# Reading an antibody interface one swap at a time

The surface this antibody covers runs from the side of a helix onto neighboring strands and loops, mixing greasy side chains with charges of both signs. It belongs to a DUF1659 domain-containing protein from Caballeronia hypogeia.

Target sequence: MNATITSHQTAANGDPELHVFTFQVDGDGVPRSQQVTVRTARVLARELDNRTALDALMRAIASAQPSDYDALVGTRYEDT

Starting antibody Fv: VH: EVQLQESGPSLVKPSQTLSLTCSVTGVSVDLFPWNWIRKFPGNKFEYMGYIGYGDDIFYNPSLKSRISFTRDTSKNQFYLKLNSVTTEDTATYYCAINLADIWGAGTTVTVSS VL: DVVMTQSPVSLPVSLGDQASISCRSSQSLLGSNGDTRLHWFLQKPGQSPKLLIYKLSNRDSGVPDRFSGSGSGTDFTFKISRVEAEDLGVYFCFQSAQDLRTFGGGTKLEIK

The predicted pose of the binder on its target:
Amino acid sequence: MNATITSHQTAANGDPELHVFTFQVDGDGVPRSQQVTVRTARVLARELDNRTALDALMRAIASAQPSDYDALVGTRYEDT
Amino acid sequence: EVQLQESGPSLVKPSQTLSLTCSVTGVSVDLFPWNWIRKFPGNKFEYMGYIGYGDDIFYNPSLKSRISFTRDTSKNQFYLKLNSVTTEDTATYYCAINLADIWGAGTTVTVSS
Amino acid sequence: DVVMTQSPVSLPVSLGDQASISCRSSQSLLGSNGDTRLHWFLQKPGQSPKLLIYKLSNRDSGVPDRFSGSGSGTDFTFKISRVEAEDLGVYFCFQSAQDLRTFGGGTKLEIK
């Protein structure tokens, strides 16, 4: 399984936690597109023993500074 | 945002099968581990198990042969089935994502004649 | 199975007191990556459990710094430096070092 960040949307109120990332999951059937807020990514990034592409994606979002969010677009994560 | 909501019967007769649904919004049910946990009268929690990514399923050995988990990606739901219930299965049942990072509100099930 | 022994069962306090809750595991909760798979939850009446401390000593987002967790190996302590009315409820320790996750029996924090 792999996951790719496809877009980043800023929050209208300027709250960094409400910024939205869209990502595509592929390599295990029909490609799927999904959205997550930075807040949700921070919560899900606490799953520390999971080595999936989704774990890596959530950690990347959770650890990034707001000024770097656009730079995450296009980044691909794979299972290890 | 991720939200979970349990649903199902509040009363089940002994020897019947308890079936519960967890409805998920905010993320796809096939992309994360999903847990069932119950709390008995007297503040005693019991972990029932998880349904993870792909074929990664864990059942509490004390519930083995009576319990099964499934999911439906088109409805974004995952399910608990517990066979042959007794009054000792009376509890509040919770669903949760990952290592119980976010919990549903819980649904109380009474097993009684 | 990892047995989690939590004490006391009931902890009566006055507001402003320090509270201390003990949890002991029958096996080490130390993971191969060096983190300790011991967590603390609060459940208030009529509410879902709420994570407070994860992996021994990390406070969850929005949890006041008067809450702390510590310990090693098999002996763990949860502390509230100054109890407030909003802190009342039942506290549980929880281990995730095994697939069969297990909980302590709970400690009811109440006004004496």

Every structure and binding effect here is computed rather than measured. Each mutant is built on the parent, the best design so far, and compared with it. Antibody residues are marked heavy or light and numbered sequentially along each chain; unmarked residues belong to the target.

## 1. Heavy P33->R

Does heavy P33->R improve the fit to the target? Yes, predicted binding improves. The proline in CDR-H1 only grazes N50, whereas arginine forms a salt bridge with E47. That pairing seems to outweigh the nearby positive charge of R51 and a lost hydrogen bond between heavy Y53 and D28. This mutant becomes the parent.

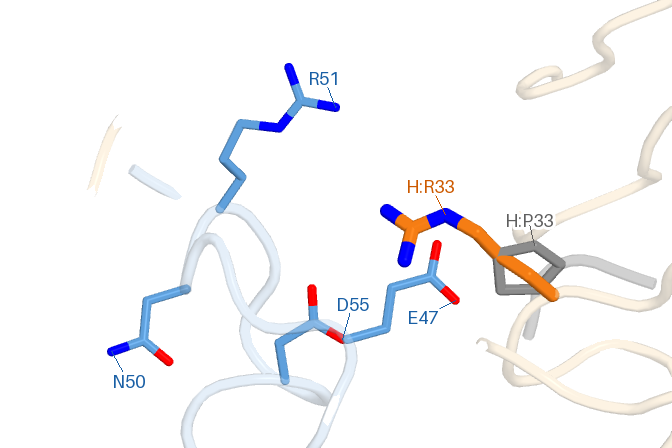
Heavy P33->R near target E47, N50, R51 and D55, with the old side chain gray, the new one orange and target residues blue. Here and below, any dashes link polar atoms that lie close in one sampled model; some don't hold up in repeat predictions, and the text doesn't count them.

## 2. Heavy F32->R and heavy Y53->D

Are heavy F32->R and Y53->D together positive, negative or null for affinity? Negative, most likely. The phenylalanine rests against hydrophobic L44, L54 and M58. Arginine keeps only L44 of these, adding a salt bridge to D55 and a hydrogen bond to the E47 backbone. In CDR-H2, aspartate loses the tyrosine's contact with M1, and the pose shifts. The new polar bonds apparently cannot repay the lost packing, though either swap could be responsible.

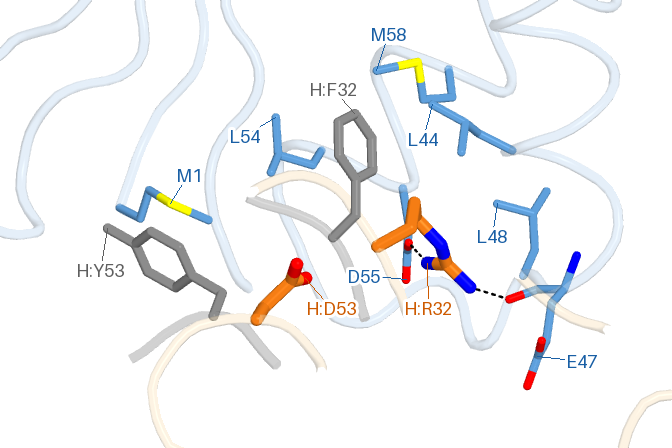
Heavy F32->R and Y53->D with target M1, L44, E47, L54, D55 and M58.

## 3. Heavy L31->W

Is the heavy L31->W mutant predicted to be the better binder? Yes, it comes out ahead. Leucine in CDR-H1 already touches F23, V25, Q34 and L54. Tryptophan keeps them all and reaches R32, while heavy Y53 picks up T52. The broad ring probably covers this largely hydrophobic patch more fully, and the swap joins the parent.

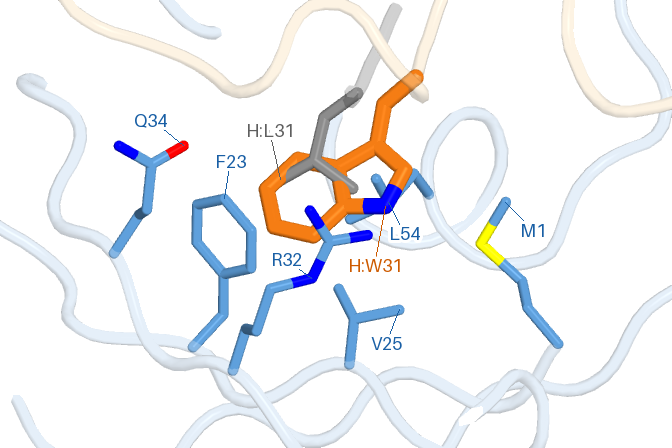
Heavy L31->W among target F23, V25, R32, Q34 and L54.

## 4. Heavy N98->H

Does heavy N98->H make the surfaces more complementary? No, predicted binding is about the same. Like asparagine, histidine at this CDR-H3 position hydrogen-bonds to the L44 backbone and leans on E47, so it seems a fair substitute. Extra packing against L44 and small changes elsewhere bring no net gain, and the parent stays.

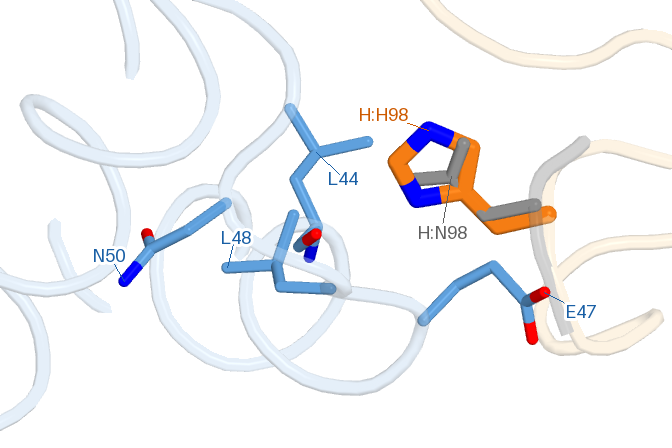
Heavy N98->H beside target L44, E47, L48 and N50.

## 5. Heavy Y53->F

Would heavy Y53->F help, hurt or leave affinity alone? Most likely it hurts, and badly. In this parent, the tyrosine lies against M1 and T52 and hydrogen-bonds to D28. Phenylalanine retains only M1, and the salt bridge from light R37 to D49 also disappears. The swap removes just a hydroxyl, which suggests that this group helps seat the loop.

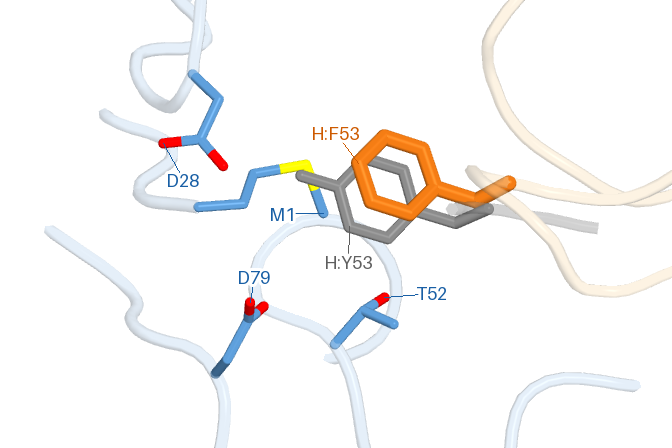
Heavy Y53->F with target M1, D28, T52 and D79.

## 6. Heavy S28->D and heavy N98->G

Is the mutant with heavy S28->D and N98->G expected to bind better? No, far worse. In CDR-H1, aspartate turns serine's hydrogen bond with R32 into a salt bridge and keeps the backbone bond to Q34. Glycine, however, loses the bond to the L44 backbone and hardly reaches E47, and the light R37 bridge to D49 goes too. A looser CDR-H3 is a plausible cause, but neither swap is tested alone.

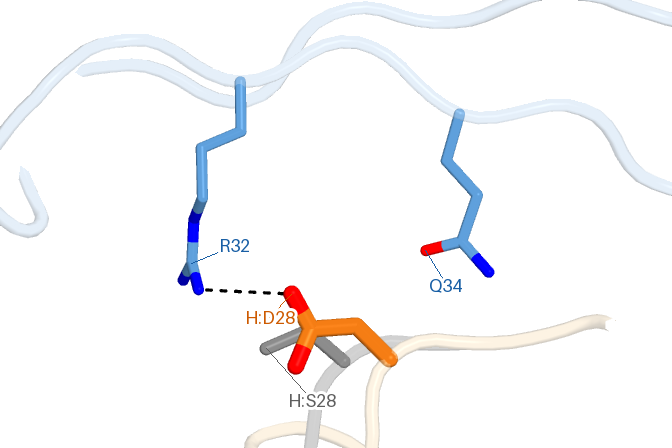
Heavy S28->D next to target R32 and Q34.

## 7. Heavy W31->Y

Does heavy W31->Y give a closer match to the target? No, modelled binding worsens sharply. Tyrosine keeps V25 and L54, touches M1 and hydrogen-bonds to R32, but gives up F23 and Q34. Leucine and tryptophan both reach those residues, so filling that part of the patch seems to matter more than being aromatic.

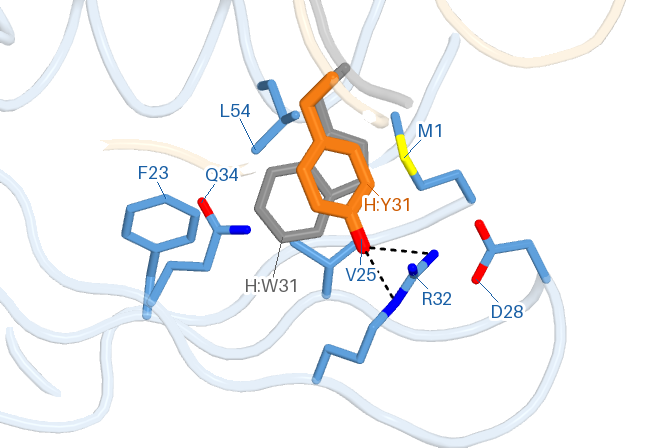
Heavy W31->Y among target M1, F23, V25, R32, Q34 and L54.

## 8. Light Y54->F and light D60->E

How do light Y54->F and D60->E rate for affinity? Null, most likely. The framework ring still lies against R46, and the longer CDR-L2 acid still forms a salt bridge with it. Both keep the chemistry that suits an arginine, which may explain the tie. Neither is carried forward.

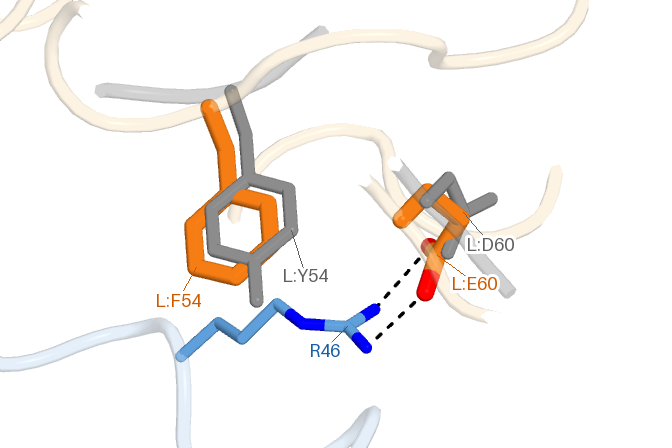
Light Y54->F and D60->E around target R46.

## 9. Heavy D101->H

Is heavy D101->H predicted to beat the parent? No, it falls far behind. The CDR-H3 aspartate touches V43 and forms a salt bridge with R46. Histidine keeps the V43 contact but loses the bridge, and a new contact between heavy L99 and E47 does not rescue it. The negative charge looks like the important feature.

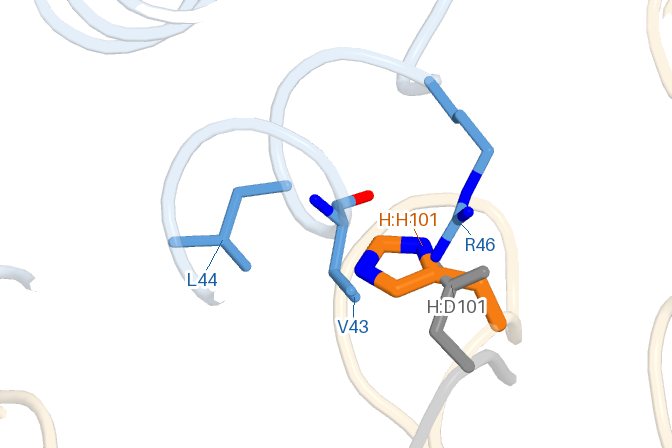
Heavy D101->H near target V43, L44 and R46.

## 10. Heavy I97->N

Does heavy I97->N improve complementarity? No, predicted binding is much weaker. Isoleucine in CDR-H3 sits against L44, one greasy side chain on another. A polar amide may suit that spot poorly or unsettle the loop, but the mutant cannot be placed reliably, so its contacts are unknown.

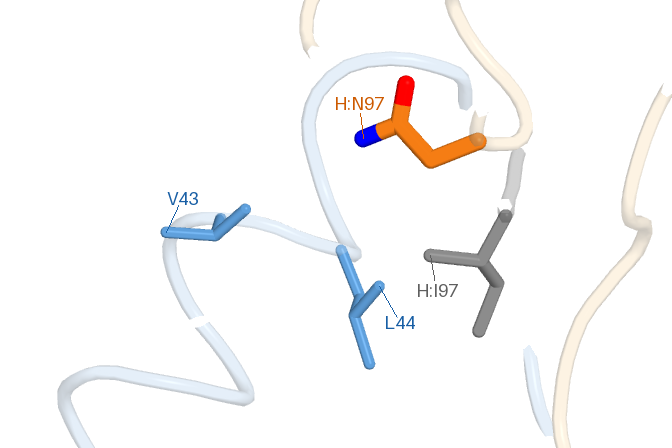
Heavy I97->N by target V43 and L44.

## 11. Heavy V27->A and heavy D30->N

Do heavy V27->A and D30->N count as a gain, a loss or neither? A large loss of affinity, most likely. In the parent's CDR-H1, valine only brushes Q34, while aspartate lies against R32 and forms a salt bridge with it. Asparagine removes that charge, and alanine might weaken the loop's internal support. With no dependable pose, both explanations remain guesses.

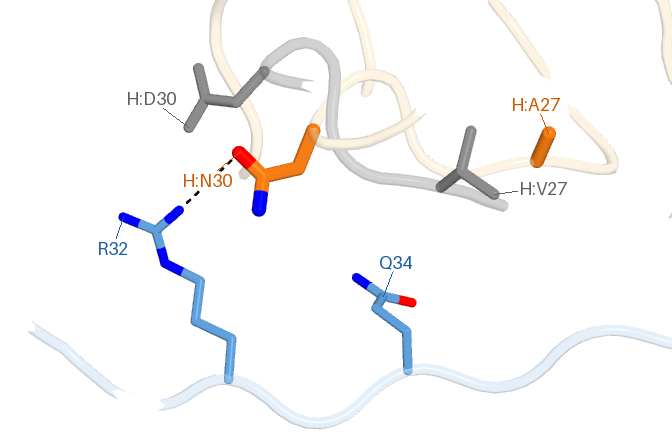
Heavy V27->A and D30->N with target R32 and Q34.

## 12. Heavy D101->Y and light D35->K

Should heavy D101->Y with light D35->K make the better binder? No, the prediction is far worse. Tyrosine removes the acid that pairs with R46, and lysine reverses a CDR-L1 charge that sits just within reach of L48. The result agrees with heavy D101->H, but the binding arrangement is uncertain and the light swap may contribute.

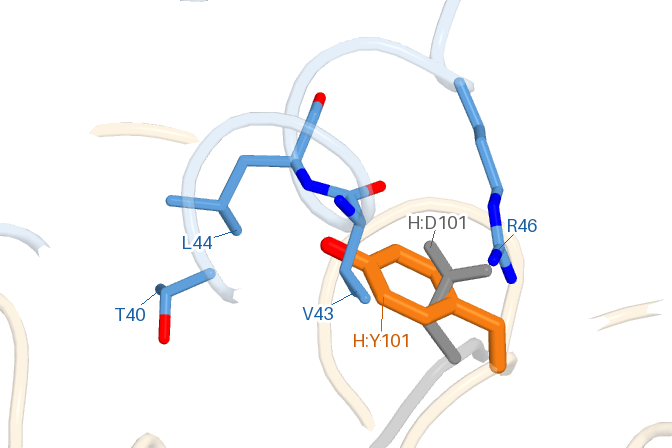
Heavy D101->Y, laid onto the parent's pose, with target T40, V43, L44 and R46.

## 13. Heavy W31->P and heavy D101->N

Do heavy W31->P and D101->N improve the interface? No, computed binding worsens. Proline holds only V25 and L54 of the tryptophan's patch. Asparagine hydrogen-bonds to the V43 backbone but loses the R46 bridge. The pose moves, and heavy R33 parts from E47. These contacts do not explain why the drop is milder than with the single swaps heavy W31->Y or D101->H.

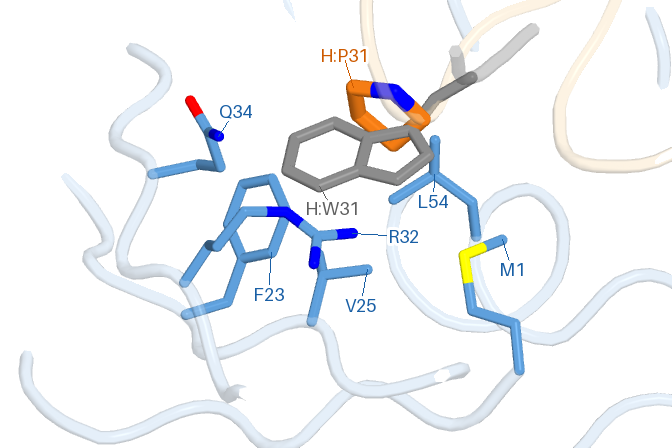
Heavy W31->P among target F23, V25, R32, Q34 and L54.

## 14. Heavy D30->E and heavy Y53->W

Is pairing heavy D30->E with Y53->W positive, negative or null for affinity? Strongly negative, most likely. Glutamate keeps the R32 bridge but comes close to D28, another acid. Tryptophan touches M1 while losing T52 and the D28 hydrogen bond. Farther off, heavy N98 and light R101 let go of E47. Charge repulsion and the missing hydroxyl could each play a part.

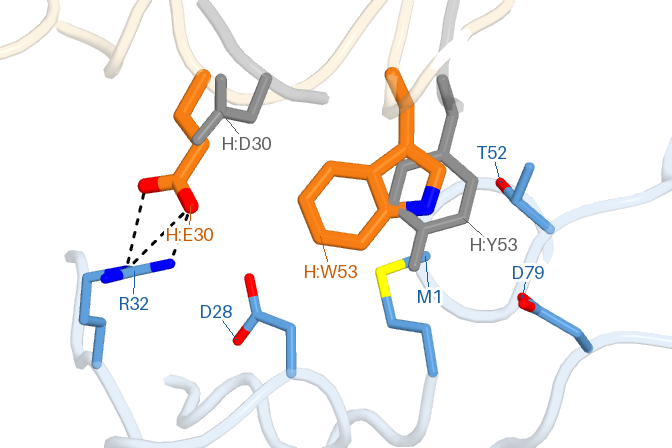
Heavy D30->E and Y53->W with target M1, D28, R32 and T52.

## 15. Heavy Y53->M and light Y54->W

Is the mutant carrying heavy Y53->M and light Y54->W predicted to bind more tightly? No, it is predicted worse. Methionine preserves contact with M1 and T52 but makes no bond to D28, and tryptophan still rests against R46. Heavy N98 also loses its bond to the L44 backbone. The result fits a role for the heavy Y53 hydroxyl, without isolating it.

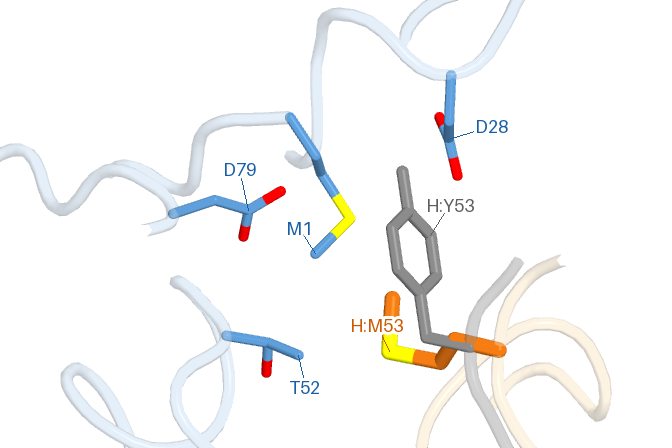
Heavy Y53->M beside target M1, D28, T52 and D79.

## 16. Heavy I102->W and light K55->Y

Do heavy I102->W and light K55->Y improve the fit? Yes, predicted binding improves greatly. In CDR-H3, isoleucine touches only V43, whereas tryptophan spreads across T40, V43 and L44. In CDR-L2, tyrosine keeps lysine's contact with L48 and adds hydrogen bonds to the backbone of R46 and L48. Heavy I97 comes off L44, and heavy N98 moves its hydrogen bond to N50. Broader helix coverage and backbone bonding could both help, so the credit stays with the pair. Both enter the parent.

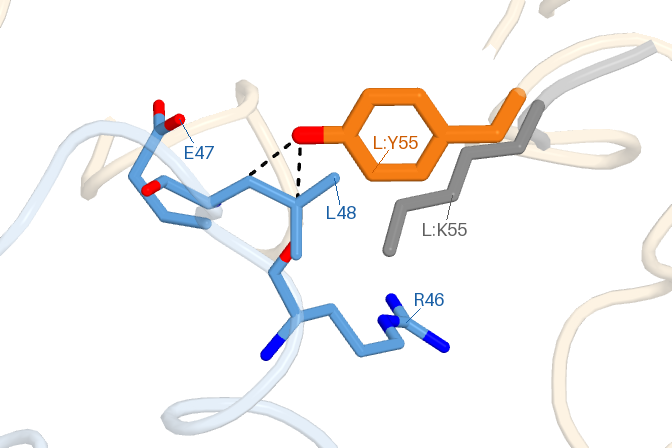
Light K55->Y with target R46, E47 and L48.

## 17. Heavy G26->E

Does heavy G26->E raise affinity, lower it or leave it level? Level, most likely. This CDR-H1 glycine bonds to Q34 through its backbone. Glutamate instead touches V36 and T40 and hydrogen-bonds to T40 and the T37 backbone, while light Y55 trades its R46 backbone bond for one to E47. The gains and losses may cancel, and the parent keeps glycine.

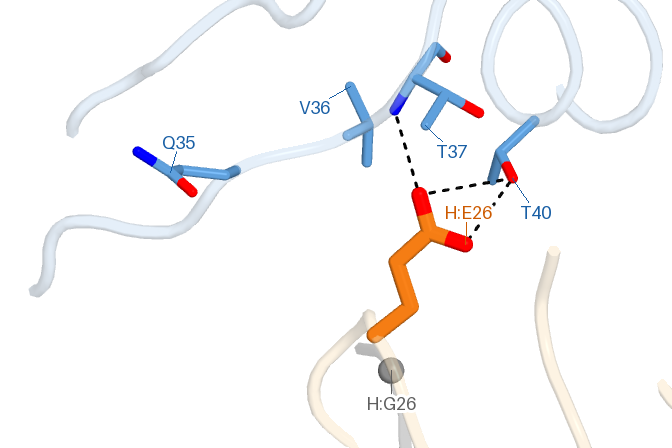
Heavy G26->E near target Q35, V36, T37 and T40.

## 18. Heavy N98->P

Is heavy N98->P predicted to give the stronger binder? No, a weaker one. Proline loses the hydrogen bond to N50 and only skims E47. The antibody settles differently, with heavy W31 leaving F23 and heavy R33 gaining a bridge to D55 but approaching R51. Proline's rigid, nonpolar ring probably suits this loop position poorly.

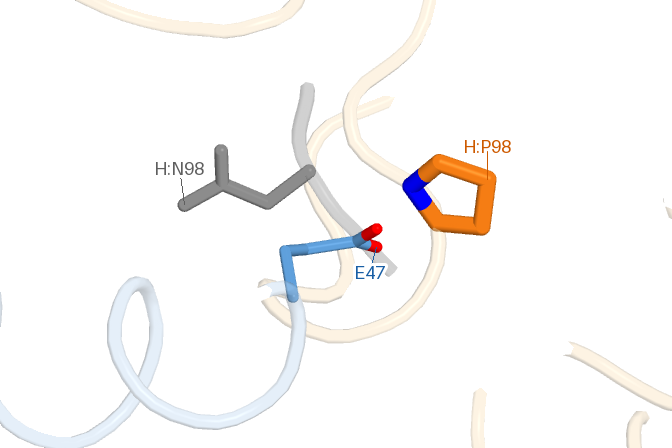
Heavy N98->P by target E47, with the parent laid onto the new pose.

## What this target wants

The best design is mutant 16, which carries heavy L31->W, P33->R and I102->W plus light K55->Y. It is predicted to bind far better than the start, with a confidently modelled interface.

Final Fv: VH: EVQLQESGPSLVKPSQTLSLTCSVTGVSVDWFRWNWIRKFPGNKFEYMGYIGYGDDIFYNPSLKSRISFTRDTSKNQFYLKLNSVTTEDTATYYCAINLADWWGAGTTVTVSS VL: DVVMTQSPVSLPVSLGDQASISCRSSQSLLGSNGDTRLHWFLQKPGQSPKLLIYYLSNRDSGVPDRFSGSGSGTDFTFKISRVEAEDLGVYFCFQSAQDLRTFGGGTKLEIK

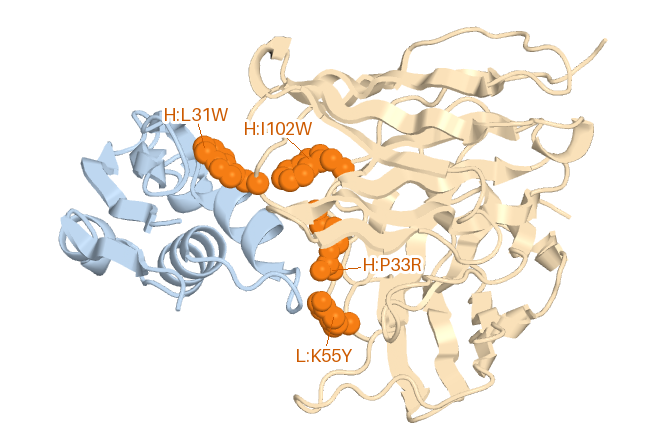
The final complex, with the target pale blue, the antibody pale orange and side chains that differ from the start as orange spheres.

The predictions favor large hydrophobic side chains over the target's greasy patches: tryptophan at heavy 31 against F23, V25 and L54, with heavy F32 retained against L44, L54 and M58. They also favor heavy W102 along the helix together with light Y55 at the backbone of R46 and L48.

Around that packing, they favor matched charges, especially arginine at heavy 33 for E47 and aspartate at heavy 101 for R46. The best design also pairs heavy D30 with R32, light R37 with D49, light D60 with R46 and light R101 with E47. Heavy 53 does best as tyrosine, able to both pack and bond to D28, and heavy 98 appears to suit a hydrogen-bonding side chain such as asparagine or histidine.

The changes to avoid, by these predictions, are losing reach at heavy 31, removing the heavy Y53 hydroxyl, neutralizing heavy D101, and putting asparagine at heavy 97 or proline at heavy 98. A new salt bridge or hydrogen bond is no guarantee of a predicted gain when existing contacts are lost along the way.